# Editing a minibinder against a Mycoplasma amidohydrolase family protein

The target is a nicotinamide-nucleotide amidohydrolase family protein from an unclassified Mycoplasma.

Target sequence: MALPTLGAVESLTGGLFASKVVNNANVSRYFRGSLVLYDKDLKAKIGVNVDKGVINSQAALDMAKQGQKWLGVDICVAFTGNAGPTNQENRPVGEVYVAINEKVWQLNLKGDRNQIRAQAVNFAFKKLSKIFNWPIS

Starting minibinder: DVLITPDDDRLTAERLGRGKYDATIRDKDGRILLRMPMVDNDDDVEDVAEYADISPEEFRRFLRRQ

Structure prediction before any mutation:
């Protein structure tokens, strides 16, 4: 049974998705890694269109597609958004976009920075858990 | 047209074309909890329905009315 390979492009989550994934045993069978492209300029360097900012659906989709290409993975997850404490790109605190390959979701998450980041990671983790048999909490 | 979820949230969908929808779930205060800008297959329908804690069949019936 061949599992798809997995990677991520993280921004606001700062590596938290990769950290959560590697808590699982045998992840080397499918997890190739995560790019933490925190600065807007770094996203642009891998080919993300940042002309309209980075807190939007298209930026998340670009991050997933470019990350999928760069990492050479079947599944790439991308995270971009505003973890606070203030508005960013005129987007409210908690506005987060999660993409998995060609699918994207907008979330409006509540809490402090760490809670927003954790919720974004948990959202993606839950969606992928069936594929990789991850425990859900 | 608005579907009220078990958690008293508000699910709406804007038809973008044949079988294509922009779906949004808001809390009772109008804040977006989740939006999926392109719902265009059964997996997407099941995904939104799961988040809203409704059956996919109930969500499909709702979408047909849009």
């Amino acid at each position: 049974m061949a599992l798809p390979t997995l990677g991520a492009v993280e921004s606001l989550t700062g590596g938290l998705f990769a950290s959560k994934v590697v808590n699982n045993a045998n992840v080397s069978r499918y997890f190739r890694g995560s790019l933490v492209l925190y600065d807007k300029d770094l996203k642009a360097k891998i080919g993300v269109n940042v002309d309209k900012g980075v807190i939007n659906s298209q930026a998340a989709l670009d991050m997933a597609k470019q990350g999928q290409k760069w990492l050479g993975v079947d599944i790439c997850v991308a995270f971009t958004g505003n973890a606070g404490p203030t508005n960013q790109e005129n987007r409210p605190v908690g506005e987060v976009y999660v993409a998995i390959n060609e699918k994207v979701w907008q979330l409006n998450l509540k809490g402090d920075r760490n809670q927003i980041r954790a919720q974004a990671v948990n959202f993606a983790f839950k969606k992928l858990s069936k594929i990789f048999n991850w425990p859900i909490s | 047209d608005v579907l009220i979820t078990p958690d008293d949230d508000r699910l709406t969908a804007e038809r973008l074309g044949r079988g294509k929808y922009d779906a949004t779930i808001r809390d009772k205060d109008g804040r977006i909890l989740l939006r999926m800008p392109m719902v265009d297959n059964d997996d997407d329908v099941e995904d939104v329905a799961e988040y809203a804690d409704i059956s996919p069949e109930e969500f499909r019936r709702f979408l047909r009315r849009q």

Every structure and outcome here comes from computation, not from measurement.

## 1. I32M+L33N+P37E

Problem: The binder's loop residue Ile32 and strand residue Leu33 graze the target around Gln106 and Asn108, while its Pro37 rests against target Val104. What does I32M+L33N+P37E do?

Solution: Predicted binding is much weaker, with no reliable placement on the target. Putting polar side chains on the contact strand may be costly.

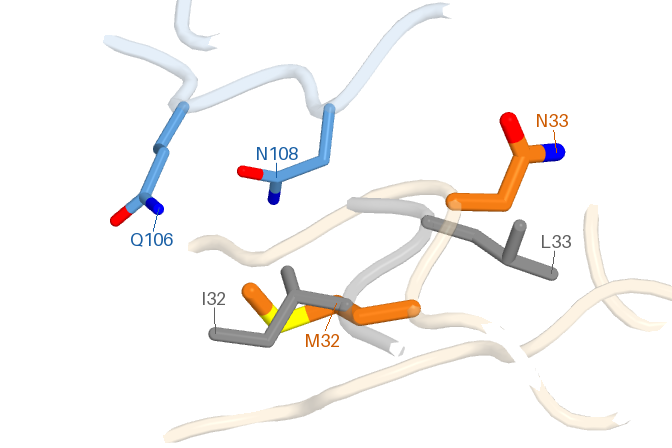
L33N and I32M near Gln106 and Asn108, with old side chains gray, new ones orange and target residues blue. Dashes in these pictures mark polar contacts in a single prediction; the text counts only contacts that most of the models share.

## 2. L34I+D44E+E50M

Problem: Binder Leu34 lies against the target's Trp105, Leu107 and Phe123. On the binder's helix, Asp44 forms a salt bridge with target Lys103, and Glu50 brushes target Lys130. How does L34I+D44E+E50M fare?

Solution: It is predicted to be strongly deleterious, and its position becomes uncertain. Two edits look conservative, but shape and reach may matter alongside chemistry.

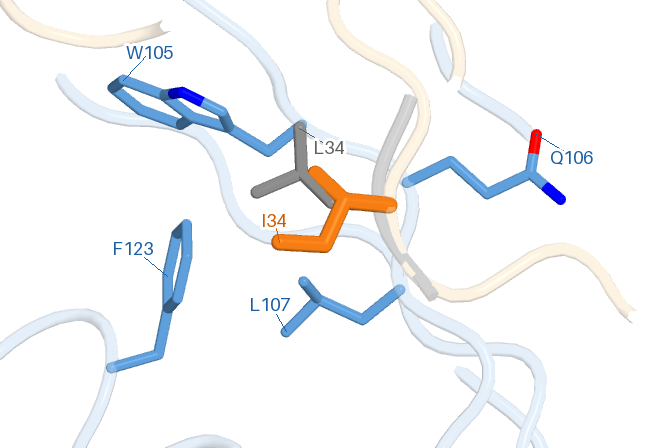
L34I beside target Trp105, Leu107 and Phe123.

## 3. D8G+R18P+Y21F

Problem: The binder's Asp8, Arg18 and Tyr21 make no lasting contact with the target. What follows from D8G+R18P+Y21F?

Solution: The variant is predicted to bind more tightly and becomes the running best. The new residues also stay off the target, so contacts do not explain the gain; an effect on the binder's fold is possible.

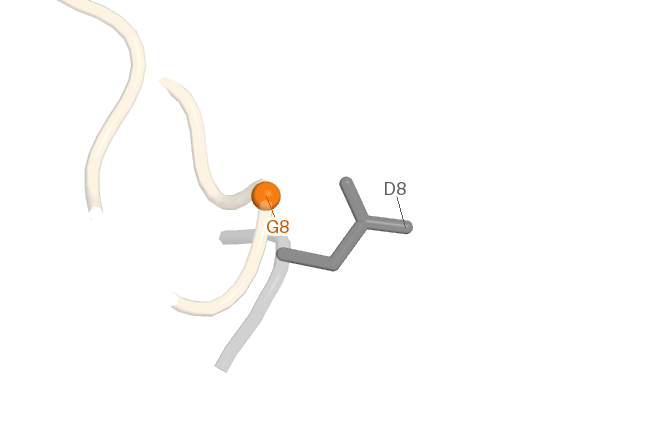
D8G, with no target residue close enough to show.

## 4. D27N+L33I+L34M+M36L

Problem: Binder Asp27 skims target Lys110, and binder Leu33 skims the target's Gln106 to Asn108. The binder's Leu34 and Met36 flank target Trp105, also reaching its Phe123 and Lys103 respectively. What about D27N+L33I+L34M+M36L?

Solution: The modelled interaction gets far weaker and has no dependable geometry. The strand stays hydrophobic, which suggests that this property alone is not enough.

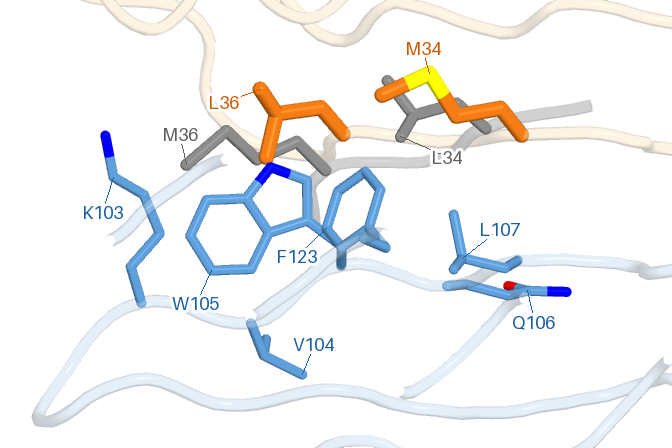
L34M and M36L around target Lys103, Trp105 and Phe123.

## 5. R31Q+L34V+D44N+D47E

Problem: Binder Arg31 lies against target Asn108 and the like-charged Lys110, and binder Leu34 against target Trp105 and Phe123. The binder's Asp44 and Asp47 pair with target Lys103 and Lys127. What is the effect of R31Q+L34V+D44N+D47E?

Solution: The predicted effect is sharply negative, leaving no credible complex. Any relief of repulsion at position 31 may be outweighed by neutralizing Asp44 or shrinking Leu34.

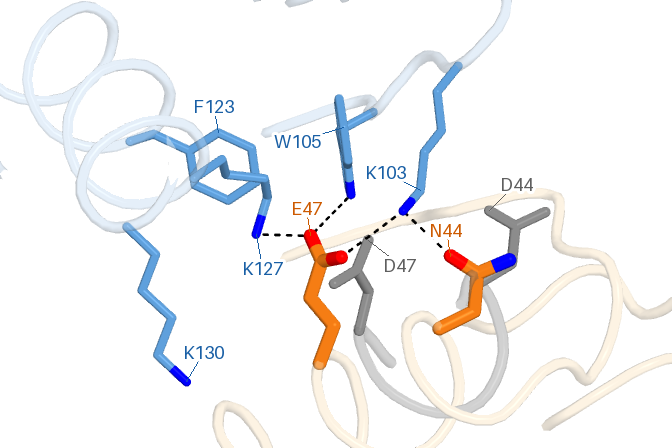
D47E and D44N near target Lys103, Trp105 and Lys127.

## 6. L33D+R35I+D47F

Problem: Binder Leu33 lightly meets the target's strand, while binder Arg35 hydrogen-bonds to target Gln106, both backbone to backbone and through a side chain. Binder Asp47 pairs with target Lys127. How does L33D+R35I+D47F compare?

Solution: It is predicted to bind much more weakly, without a settled position. Aspartate is a poor strand former, and phenylalanine cannot keep the salt bridge; either could contribute.

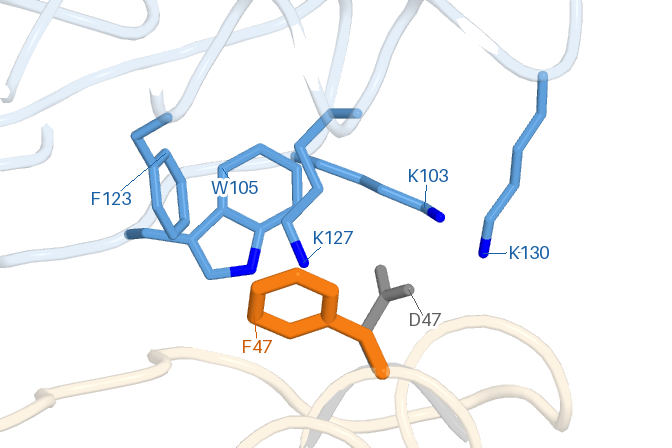
D47F among target Trp105, Phe123 and Lys127.

## 7. G19N+M36T+M38I+D47T

Problem: The binder's Gly19 and Met38 have no regular target partner. Its Met36 covers target Lys103 and Trp105, and its Asp47 pairs with target Lys127. What happens with G19N+M36T+M38I+D47T?

Solution: Predicted binding is weaker. Thr36 keeps the contact with Trp105, Ile38 reaches Lys103, and Thr47 sits against target Phe123 and Lys127, hydrogen-bonding to the lysine. Losing the salt bridge, and binder Leu34's contact with Trp105, may outweigh these gains.

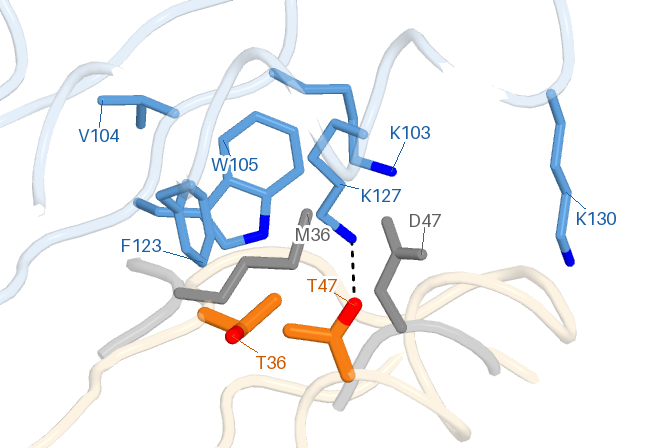
D47T and M36T near target Trp105, Phe123 and Lys127.

## 8. M36V

Problem: The binder's Met36 extends from its strand over target Lys103 and Trp105. What does M36V do alone?

Solution: It is predicted to be highly deleterious, and the binder cannot be placed with confidence. Shorter valine probably covers less of this patch, a serious loss in these surroundings.

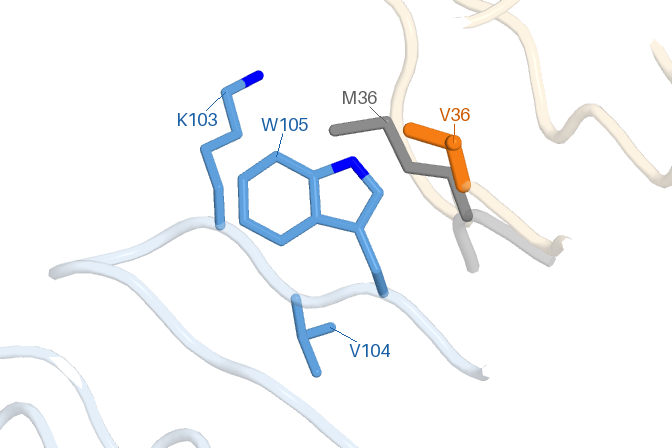
M36V opposite target Lys103, Val104 and Trp105.

## 9. R31N+I32M+L33V+E50G

Problem: Binder Arg31 meets target Asn108 and Lys110, with binder Ile32 and Leu33 in glancing contact nearby. Binder Glu50 forms a salt bridge with target Lys130. Where does R31N+I32M+L33V+E50G lead?

Solution: The modelled interaction gets much weaker, with no clear binding arrangement. Glycine removes a charge and tends to loosen helices, though the other edits may share the blame.

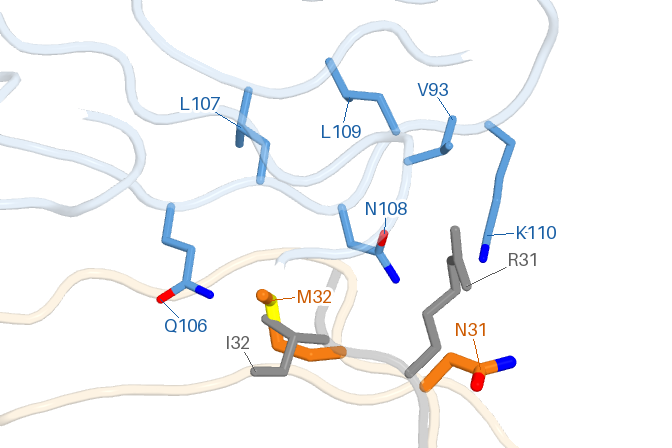
R31N and I32M near target Val93, Asn108 and Lys110.

## 10. E14K+M36V+P37I+D47T

Problem: Binder Glu14 has no consistent target contact. The binder's Met36 and Pro37 cover the target's Lys103 to Trp105, and its Asp47 pairs with target Lys127. How does E14K+M36V+P37I+D47T perform?

Solution: The predicted effect is negative. Val36 touches Trp105, Ile37 makes a backbone hydrogen bond with Lys103, and Thr47 meets target Phe123 and Lys127. The drop is smaller than for M36V alone, so the companion edits apparently compensate in part.

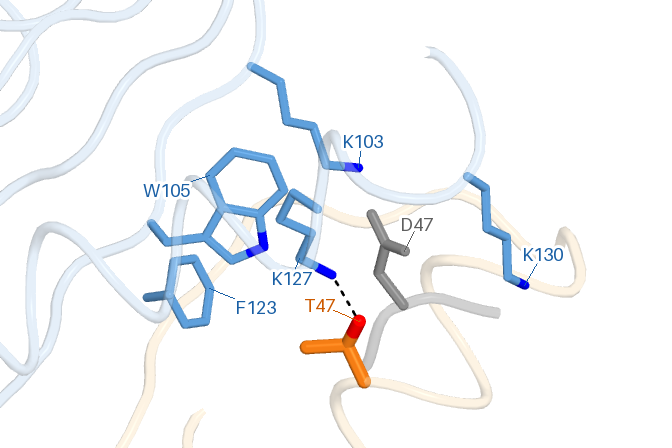
D47T facing target Trp105, Phe123 and Lys127.

## 11. Y51H

Problem: Tyr51, on the binder's helix, touched target Phe123 at the start but has no persistent contact in the running best. What does Y51H change?

Solution: The edit is predicted to be beneficial and joins the running best. His51 rests against Phe123 and hydrogen-bonds to target Lys127. Its compact, polar ring probably suits a spot where an aromatic residue adjoins a lysine.

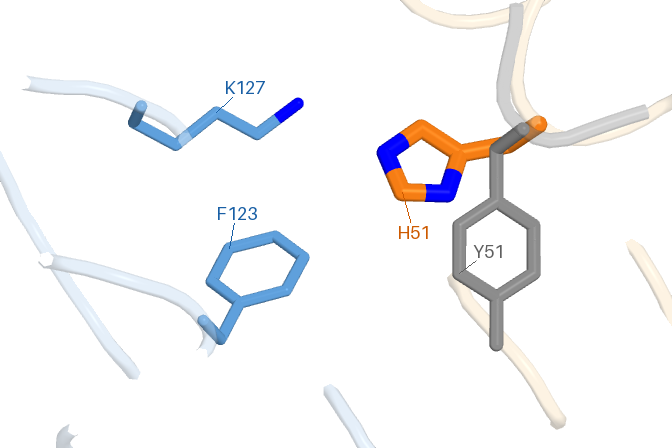
Y51H next to target Phe123 and Lys127.

## 12. T24V+M36V+P37I+D47T

Problem: Binder Thr24 is off the interface, while binder Met36 and Pro37 cover the target's Lys103 to Trp105. Binder Asp47 now hydrogen-bonds to target Trp105 besides pairing with target Lys127. What comes of T24V+M36V+P37I+D47T?

Solution: Predicted binding is stronger, and all four edits enter the running best. Val36 touches Trp105, Ile37 grazes Lys103, and Thr47 nestles against target Phe123 and Lys127, hydrogen-bonding to the latter. Binder Arg31 trades target Lys110 for Pro92 and Val93.

Variant 10 shared three of these edits, so the difference may lie in having His51, adding Val24 or keeping Glu14.

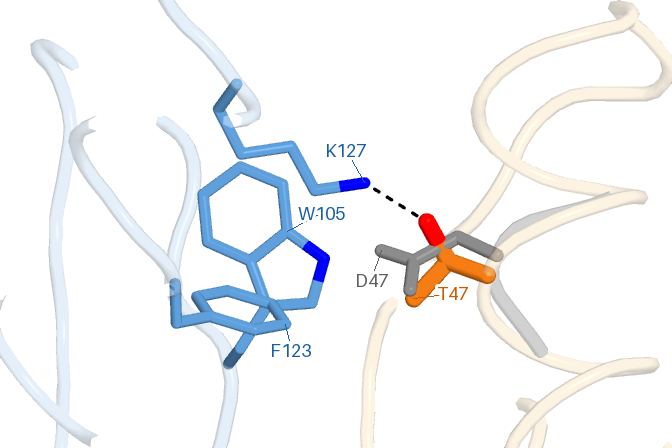
D47T beside target Trp105, Phe123 and Lys127.

## 13. D43W

Problem: Asp43, on the binder's helix, only brushes target Lys127. What is the result of D43W?

Solution: The variant is predicted to bind far more weakly. Yet Trp43 contacts the target's Ile100, Trp105 and Lys127, and hydrogen-bonds to the Lys127 backbone. These contacts do not explain the loss; added bulk or the missing negative charge might.

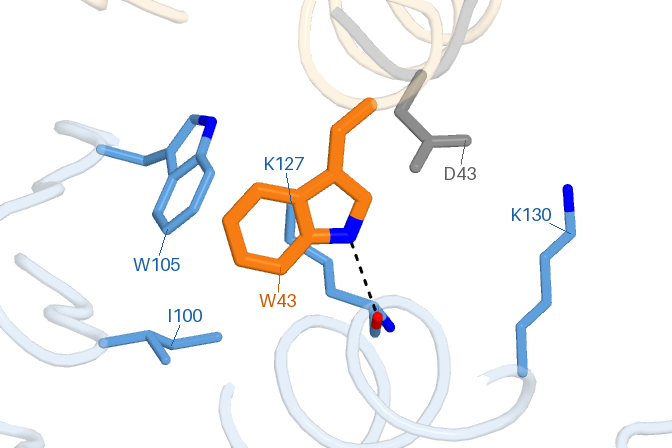
D43W among target Ile100, Trp105 and Lys127.

## 14. R35L+M38F+E50A

Problem: Binder Arg35 pairs its backbone with target Gln106, binder Met38 skims target Lys103, and binder Glu50 now forms a salt bridge with target Lys126. How does R35L+M38F+E50A turn out?

Solution: Predicted binding is much weaker, and no trustworthy placement emerges. Leucine could in principle keep the backbone bond, but alanine cannot pair with Lys126, which is one possible cause.

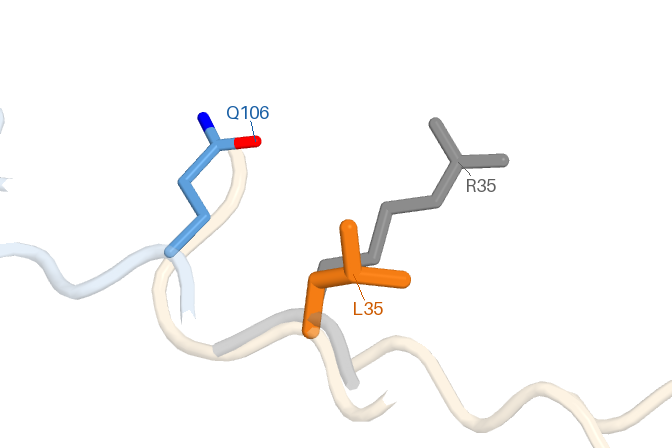
R35L opposite target Gln106.

## 15. L33V+L34F+R35F+D43E

Problem: The binder's Leu33 and Arg35 make backbone hydrogen bonds with target Asn108 and Gln106. Its Leu34 lightly touches the target's Trp105 to Leu107, and its Asp43 skims target Lys127. What does L33V+L34F+R35F+D43E bring?

Solution: The predicted effect is strongly negative, with the binder's position unresolved. Two new aromatic rings may crowd the paired strands.

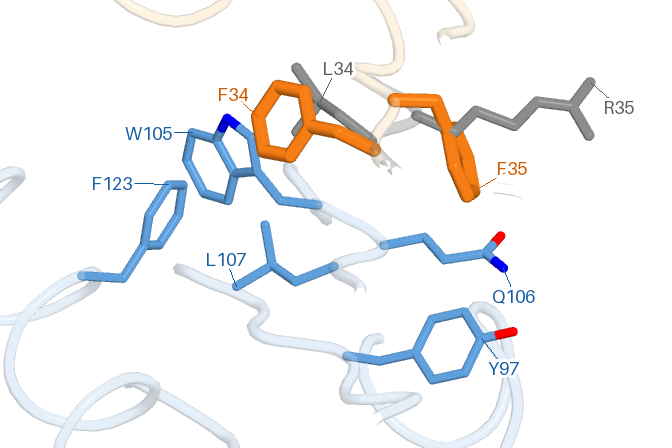
R35F and L34F near target Trp105, Gln106 and Phe123.

## 16. V39S

Problem: Val39, on the binder's contact strand, has no stable target partner. What does V39S do?

Solution: The edit is predicted to be neutral and is not kept. Ser39 just reaches target Lys103, probably too lightly to matter.

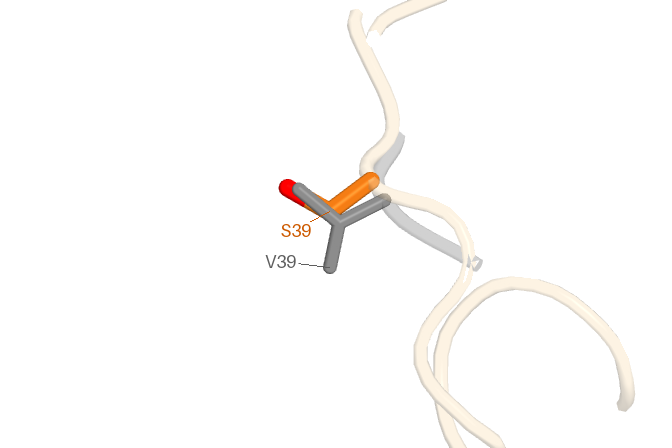
V39S, with no target residue near enough to be drawn.

## 17. I32N+L33Y+L34A+D44T

Problem: Binder Ile32 rests on target Gln106, binder Leu33 pairs with target Asn108, and binder Leu34 grazes the same strand. Binder Asp44 forms a salt bridge with target Lys103. How does I32N+L33Y+L34A+D44T fare?

Solution: The modelled interaction gets far weaker, and its geometry is doubtful. Reshaping the strand pairing region while removing a salt bridge plausibly weakens two anchors at once.

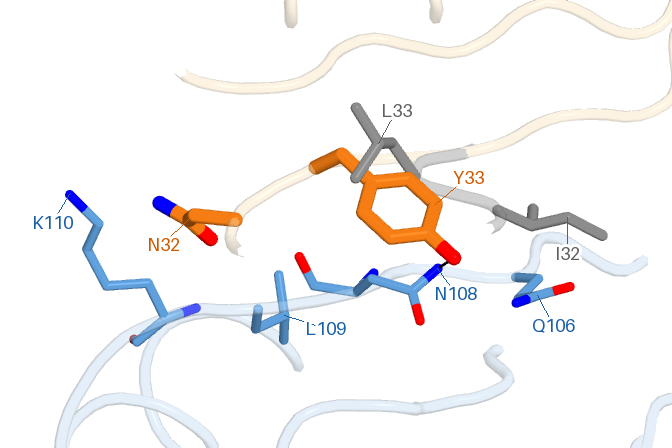
L33Y and I32N near target Gln106 and Asn108.

## What this target wants from a binder

The best design is variant 12, carrying D8G+R18P+Y21F+T24V+M36V+P37I+D47T+Y51H. It is predicted to bind much more tightly than the start, with a confidently modelled interface.

Final sequence: DVLITPDGDRLTAERLGPGKFDAVIRDKDGRILLRVIMVDNDDDVETVAEHADISPEEFRRFLRRQ

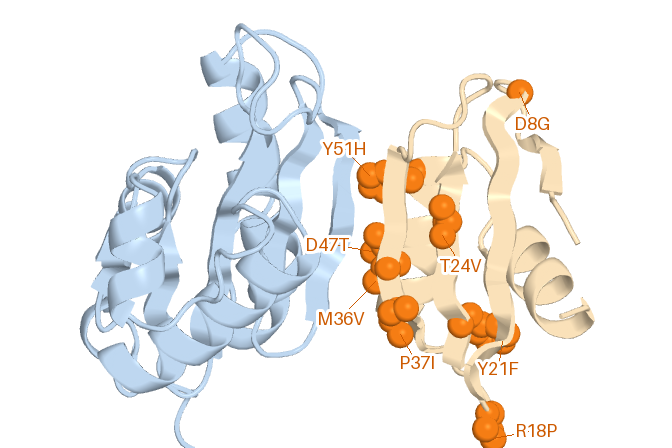
The final complex, with the target pale blue, the binder pale orange and side chains that differ from the start as orange spheres.

The predictions favor a binder strand paired with the target's, through the backbones of binder Leu33 and Arg35 opposite target Asn108 and Gln106. Hydrophobic binder side chains support it, with Ile32 against target Gln106 and Val36 against target Trp105. The binder's long, polar Arg31 hydrogen-bonds to target Asn108 and the Val93 backbone.

On the binder's helix, they favor acidic Asp44 and Glu50 for target Lys103 and Lys126, and a small, polar Thr47 between target Phe123 and Lys127. His51 is beneficial when introduced, although it is not among the final design's main contacts.

The predictions disfavor tryptophan at binder position 43, and valine at 36 without supporting changes. Every variant that alters binder positions 31 to 35 is predicted to bind much more weakly, as is every one that alters Asp44 or Glu50. Those edits always come in groups, so the caution applies to these positions collectively.